# Substitutions in a nanobody against a bacterial nucleotidyltransferase domain

The target is a bacterial nucleotidyltransferase domain-containing protein.

Target sequence: MKSSAELDMVAGLADFLRSDENVIFAILFGSTAKGLSRKGSDLDVAISFREPPEGLEILAYIRSLSERAGRDVHLTILNSASALLRHQVMKYGRPITIKDRREYIGFREKTITDYQEYKYISGMNVYD

Starting nanobody, numbered sequentially along the chain: QVQLQESGGGLVQAGGSLRLSCAASGGTDRIYGYAWFRQAPGKAREFAAGISLVGGTTDYEDSVKGRFTISRDNAKNTMYLQMNSLKPEDTAVYYCAASEIYVVNRLSRRSEYDYWGKGTQVTVSS

Predicted structure:
Amino acid sequence: MKSSAELDMVAGLADFLRSDENVIFAILFGSTAKGLSRKGSDLDVAISFREPPEGLEILAYIRSLSERAGRDVHLTILNSASALLRHQVMKYGRPITIKDRREYIGFREKTITDYQEYKYISGMNVYD
Amino acid sequence: QVQLQESGGGLVQAGGSLRLSCAASGGTDRIYGYAWFRQAPGKAREFAAGISLVGGTTDYEDSVKGRFTISRDNAKNTMYLQMNSLKPEDTAVYYCAASEIYVVNRLSRRSEYDYWGKGTQVTVSS
């Protein structure tokens, strides 16, 4: 991510998420986080919420993010994401807002434990 | 775990210069911002200078603007604070701080920083 316009977009998105009391932390991930995004590419954003949106609220929230980003946003709700997806987001993603560091650290620690369990079960299934 | 080690502090006459260094180690590829904070005797720790590694933006507390310059050396994972035209009111313990937040919009906020050094004393005599 090297252009001035792209940095301004990420900064604006981070400010919006900071102002939302329902957001605990947010992470930019996928090809955009690696600086490989192309014109028209979706922006991958993972969010941990105090109370995750449901149903039509999800679509409304995605629309709000997309308007502020000036491009389509793919939202991952970390509250219910799989251990594998959480691991990938925490390992390869880049945090853009952290509003409660205790909650963020706790979530990261739980993700490590859950992913280790996932790997153990997956390895047993190969040889059992 | 990221560790920060300050060096370069000391005693200097008013009008003199010092260069502080902050060496970072241990997983620094997740660090996107650095700052210097300072704490004078009997006062709260306050922001002096900061730099975002994404986009290279810098910010300075008003009283040091034009006299202090924050910079970094990517090859050595080292961040610097060049302090010129030093005044007795610059006397403080100077702390290096580092942030995992990808775009640090508020370089001056202490809550943006995850890691802190132990500090280095700067004393400016009149």

All structures and binding effects described here are computed predictions, not measurements.

## 1. Positions 103 and 111

The first mutant changes V to L at position 103 and S to E at position 111, both in CDR3. In the parent (the best design so far), V103 packs against target V10, and S111 makes a backbone hydrogen bond to target R101. Mutant and parent are predicted to bind about equally well.

Neither new residue keeps a stable contact, but binder V104 now rests against target L7 and V10, which may offset the losses. Neither substitution is kept.

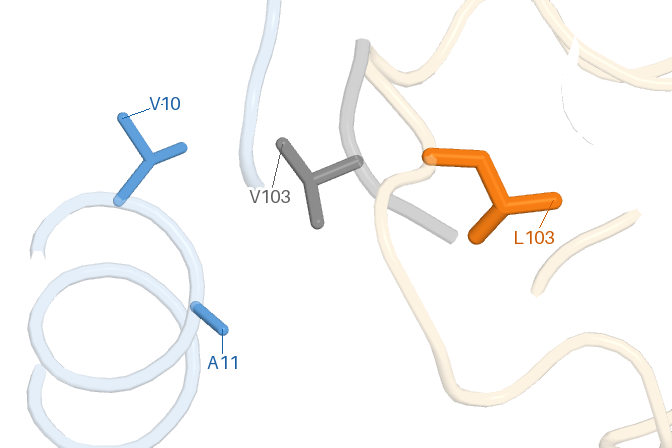
V to L at position 103 near target V10 and A11, with the old side chain gray, the new one orange and target residues blue. Dashes in these pictures mark polar contacts in a single prediction; a bond that most other predictions lack is treated as absent in the text.

## 2. Positions 100 and 111

This mutant changes E to Y at position 100 and S to A at position 111. In CDR3, E100 forms a salt bridge with target R108, while S111 has its backbone bond to target R101. With these substitutions, predicted binding weakens sharply.

The mutant cannot be placed reliably on the target. Losing the charge pair or the serine hydroxyl could be responsible, as could the added bulk of tyrosine. The parent stays.

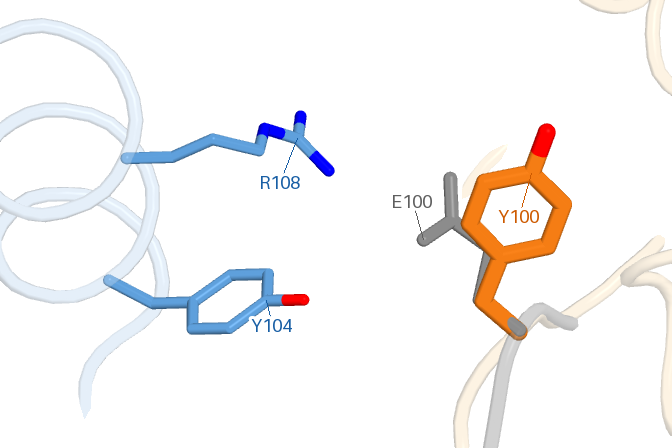
E to Y at position 100, overlaid on the parent's pose, with target Y104 and R108.

## 3. Positions 32 and 103

The substitutions are Y to G at position 32, in CDR1, and V to I at position 103. Y32 lies against target R94, and V103 against target V10. Predicted binding to the target is impaired.

No dependable pose emerges. Glycine removes a ring that covered the arginine, and isoleucine may crowd the target helix, but their effects cannot be separated. Both are dropped.

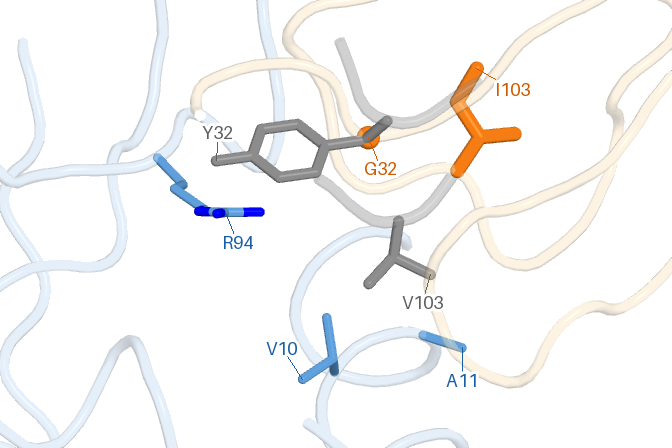
Y to G at position 32 and V to I at position 103, with target V10, A11 and R94.

## 4. Positions 55 and 102

Here G becomes S at position 55, in CDR2, and Y becomes V at position 102, in CDR3. G55 only grazes target L7. Y102 packs on and hydrogen-bonds to target R94, and also forms a main-chain hydrogen bond with target P95. Adding these substitutions should make binding much weaker.

The binding mode becomes uncertain. Valine has neither the ring nor the hydroxyl of tyrosine, though the serine may share the blame. The parent is retained.

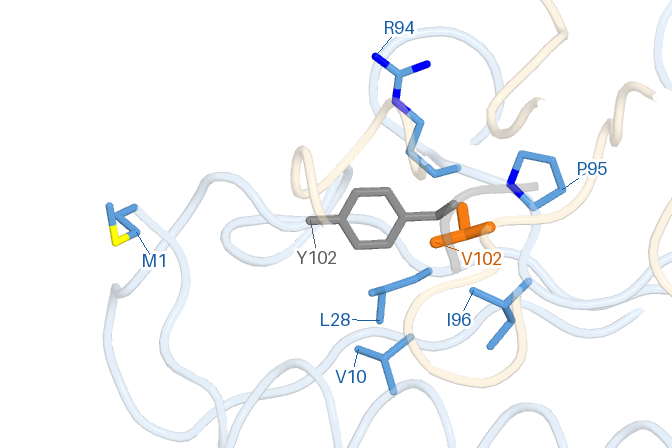
Y to V at position 102, with target M1, V10, L28, R94, P95 and I96.

## 5. Position 102

This mutant carries only Y to H at position 102, replacing the tyrosine that meets R94 and P95 on a target strand. The substitution greatly reduces predicted affinity, and it is discarded.

With no trustworthy pose, the reason is an inference. Histidine is aromatic and can hydrogen-bond, but it is shorter and more polar, so it probably cannot fill the same space.

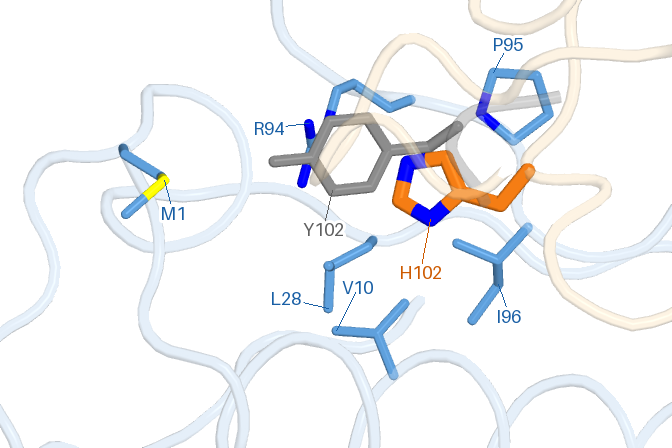
Y to H at position 102 among target M1, V10, L28, R94, P95 and I96.

## 6. Position 104

The substitution is V to I at position 104, a CDR3 residue with no lasting target contact in the parent. Compared with the parent, the mutant is expected to bind about the same.

Isoleucine makes no stable contact either, so its extra methyl group seems to have little to act on in this pose. Valine stays.

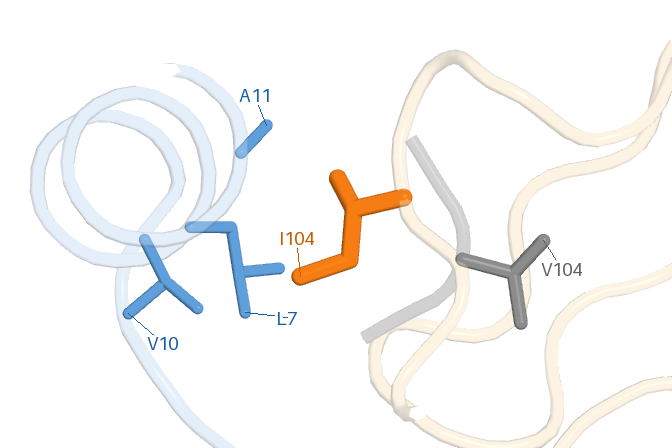
V to I at position 104, with the parent overlaid on the mutant's pose, near target L7, V10 and A11.

## 7. Positions 102 and 103

This mutant combines Y to K at position 102 with V to P at position 103. The old pair touches target R94, P95 and V10. With both substitutions, modelled binding falls steeply.

The mutant has no well-defined placement. Lysine would bring a positive charge near target R94, and proline constrains the backbone and removes its amide hydrogen. Either could disrupt the loop, and neither is carried forward.

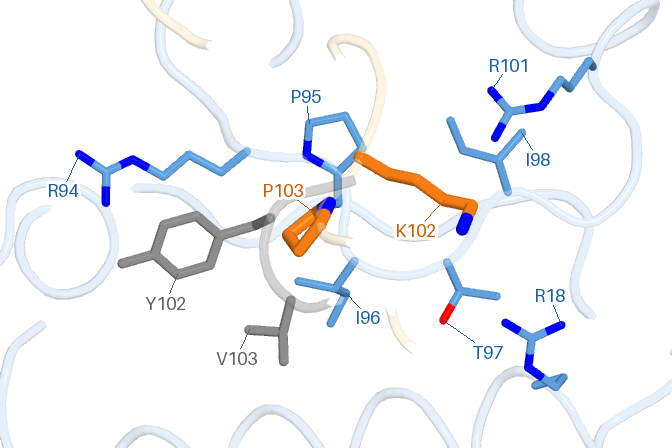
Y to K at position 102 and V to P at position 103, overlaid on the parent's pose, with target R18, R94 to I98 and R101.

## 8. Position 54

The change is V to D at position 54, where CDR2 packs against L7 on a target helix. Binding under this substitution is predicted to be impaired.

The model does not settle on a pose. Aspartate probably suits a leucine surface poorly, since its charge would lose water without gaining a partner there. The parent keeps V54.

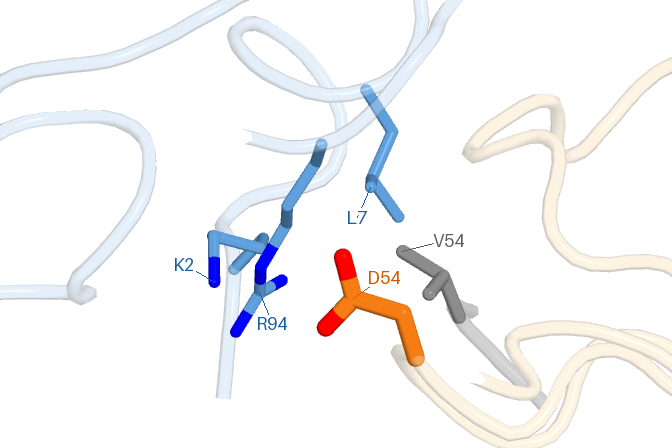
V to D at position 54, with target K2, L7 and R94.

## 9. Position 101

This mutant has I to Y at position 101. The CDR3 isoleucine rests on I96 and I98 of the target strand. Adding tyrosine here should make binding far weaker.

No convincing pose is found. A long, rigid ring with a polar tip may not fit where a compact aliphatic side chain nestles against two others. I101 remains.

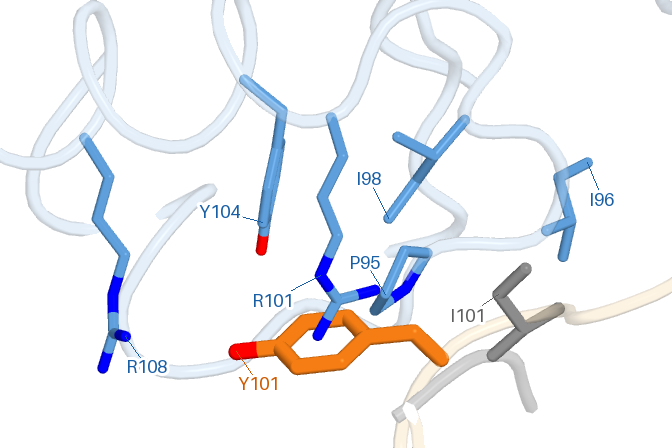
I to Y at position 101, with target P95, I96, I98, R101, Y104 and R108.

## 10. Position 102

The substitution is Y to N at position 102, the binder's contact with target R94 and P95. It lowers the computed affinity by a wide margin and is rejected.

The pose is again uncertain. Asparagine can hydrogen-bond, but it likely lacks the reach and broad packing surface of tyrosine.

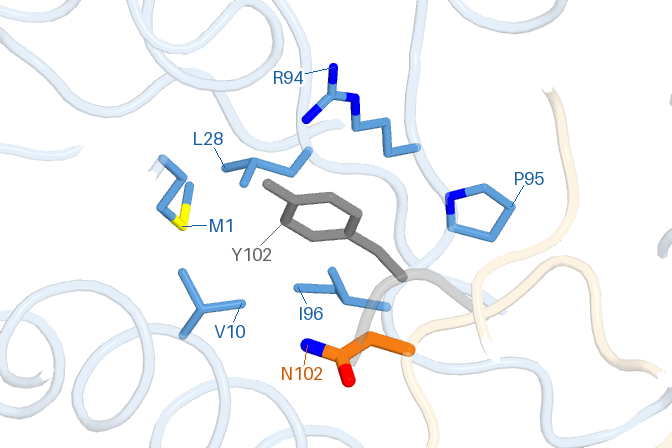
Y to N at position 102, overlaid on the parent's pose, with target M1, V10, L28, R94, P95 and I96.

## 11. Position 55

This mutant changes G to V at position 55, where CDR2 brushes target L7. Against the parent, it is predicted to bind more weakly.

There is no reliable pose, and so light an original contact explains little. Glycine may allow a tight turn or close approach that a branched side chain prevents. G55 is kept.

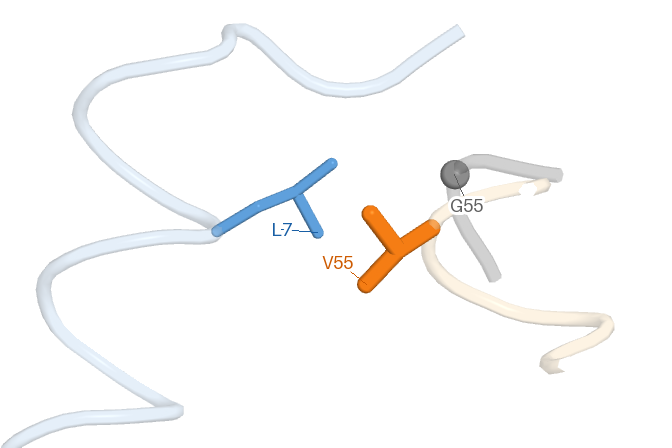
G to V at position 55 beside target L7.

## 12. Position 102

Here the change is Y to L at position 102, replacing the residue that packs and hydrogen-bonds at target R94. With leucine, predicted binding weakens greatly.

This mutant also lacks a dependable pose, and the parent stands. Histidine, asparagine and leucine each do badly as single substitutions, suggesting that the site favors tyrosine's combination of length, flat ring and hydroxyl.

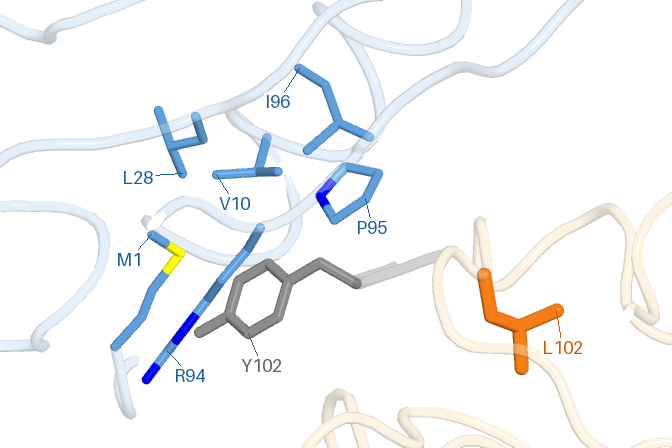
Y to L at position 102, overlaid on the parent's pose, with target M1, V10, L28, R94, P95 and I96.

## 13. Positions 101 and 114

The substitutions are I to D at position 101 and D to N at position 114, both in CDR3. I101 packs on target I96 and I98, and D114 forms a salt bridge with target R101. Computed binding is severely impaired.

The mutant cannot be positioned with confidence. It puts a charge against a hydrophobic patch and removes one from an ion pair, and either could account for the result. Both are set aside.

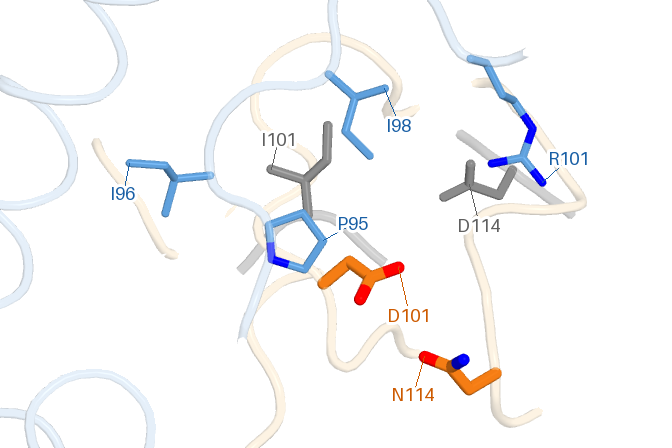
I to D at position 101 and D to N at position 114, with target P95, I96, I98 and R101.

## 14. Positions 102 and 112

This mutant changes Y to Q at position 102 and E to Y at position 112. Y102 engages target R94 and P95, while E112, also in CDR3, has a salt bridge with target R18 and a backbone hydrogen bond to target R101. Adding the pair should make binding much weaker.

No clear pose results. Losing the tyrosine could suffice, judging by the other mutants at 102, so the cost of replacing E112 is unknown. The parent is unchanged.

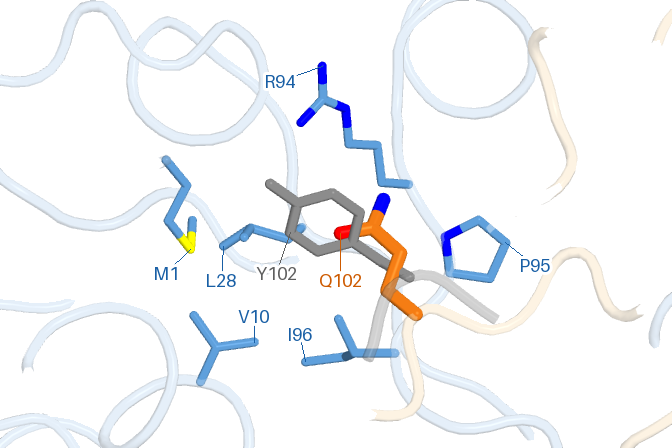
Y to Q at position 102, overlaid on the parent's pose, with target M1, V10, L28, R94, P95 and I96.

## 15. Positions 109 and 110

The substitutions are R to P at position 109 and R to P at position 110. Neither CDR3 arginine holds a steady contact with the target. Together the substitutions greatly enhance predicted affinity, and this mutant becomes the parent.

P109 only skims target I98 and K99, and P110 has no stable contact, but the pose shifts. Target R18 gains hydrogen bonds from binder S108 and the backbone of binder V103, and binder L107 packs on target D15. Binder R106 no longer sits close to the like charge of target R18. The salt bridge from binder E100 to target R108 is lost, as is the main-chain bond from binder Y102 to target P95.

The prolines may stiffen the loop in a favorable shape, and removing two positive charges may ease the approach to an arginine-rich surface. Neither substitution can be credited alone.

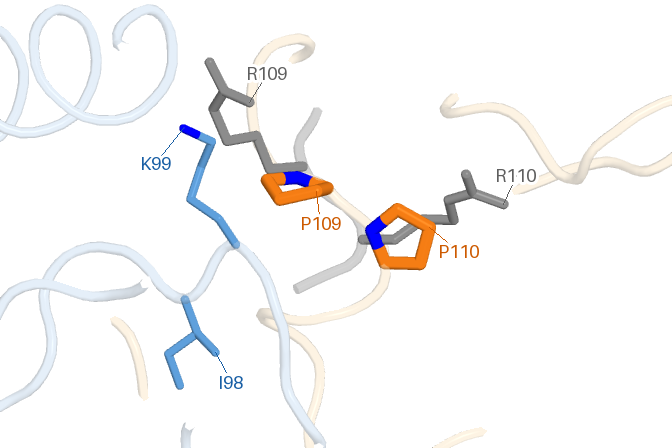
R to P at positions 109 and 110, with the earlier binder overlaid on the mutant's pose, near target I98 and K99.

## 16. Position 104

V to I at position 104 is now made in the two-proline parent, where V104 lightly touches target R18. Relative to that parent, the mutant is predicted to bind more tightly, and it is kept.

I104 touches target R18 just as lightly, so the contacts do not explain the gain. The same substitution is neutral in mutant 6, which suggests that its value depends on the loop shape or pose that comes with the prolines.

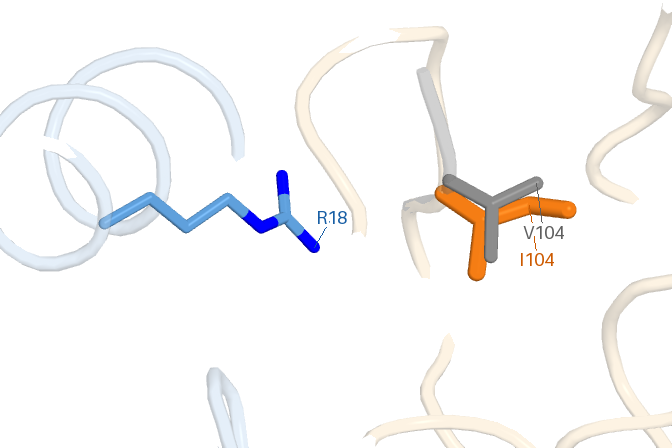
V to I at position 104 beside target R18.

## The resulting design

The best design overall is mutant 16, carrying I104, P109 and P110. It is predicted to bind far better than the starting nanobody, and its interface is modelled with moderate confidence.

Final sequence: QVQLQESGGGLVQAGGSLRLSCAASGGTDRIYGYAWFRQAPGKAREFAAGISLVGGTTDYEDSVKGRFTISRDNAKNTMYLQMNSLKPEDTAVYYCAASEIYVINRLSPPSEYDYWGKGTQVTVSS

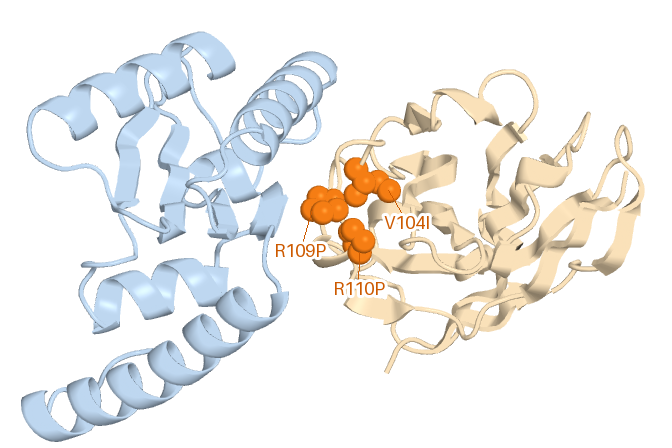
The whole final complex, with the target pale blue, the binder pale orange and the side chains that differ from the start as orange spheres.

## What the predictions favor against this target

CDR3 carries most of the interface. Along the target strand, the predictions favor a compact hydrophobic residue at binder position 101, where isoleucine covers target P95, I96 and I98. They favor tyrosine at 102, which ends up packed on target M1 and R94. Binder Y32 also lies against target R94, while binder V54 and V103 meet L7 and A11 on the target helix.

The target's charged residues are matched by acidic and polar partners. Binder E112 pairs with target R18 and hydrogen-bonds to target T97, and binder D114 pairs with target R101. Binder N105 and S108 add hydrogen bonds to target R18, with N105 also reaching target D15, and binder S111 fits against target I98 to R101. These roles rest mainly on the modelled structure, since none of these polar residues is changed alone.

The predictions argue against replacing binder Y102 or placing tyrosine at 101, aspartate at 54 or valine at 55. They favor the proline pair over arginines at 109 and 110 and, with that pair in place, isoleucine at 104. All three retained substitutions lie at positions that hardly touch the target, so the shape and charge of the loop appear to matter alongside its direct contacts.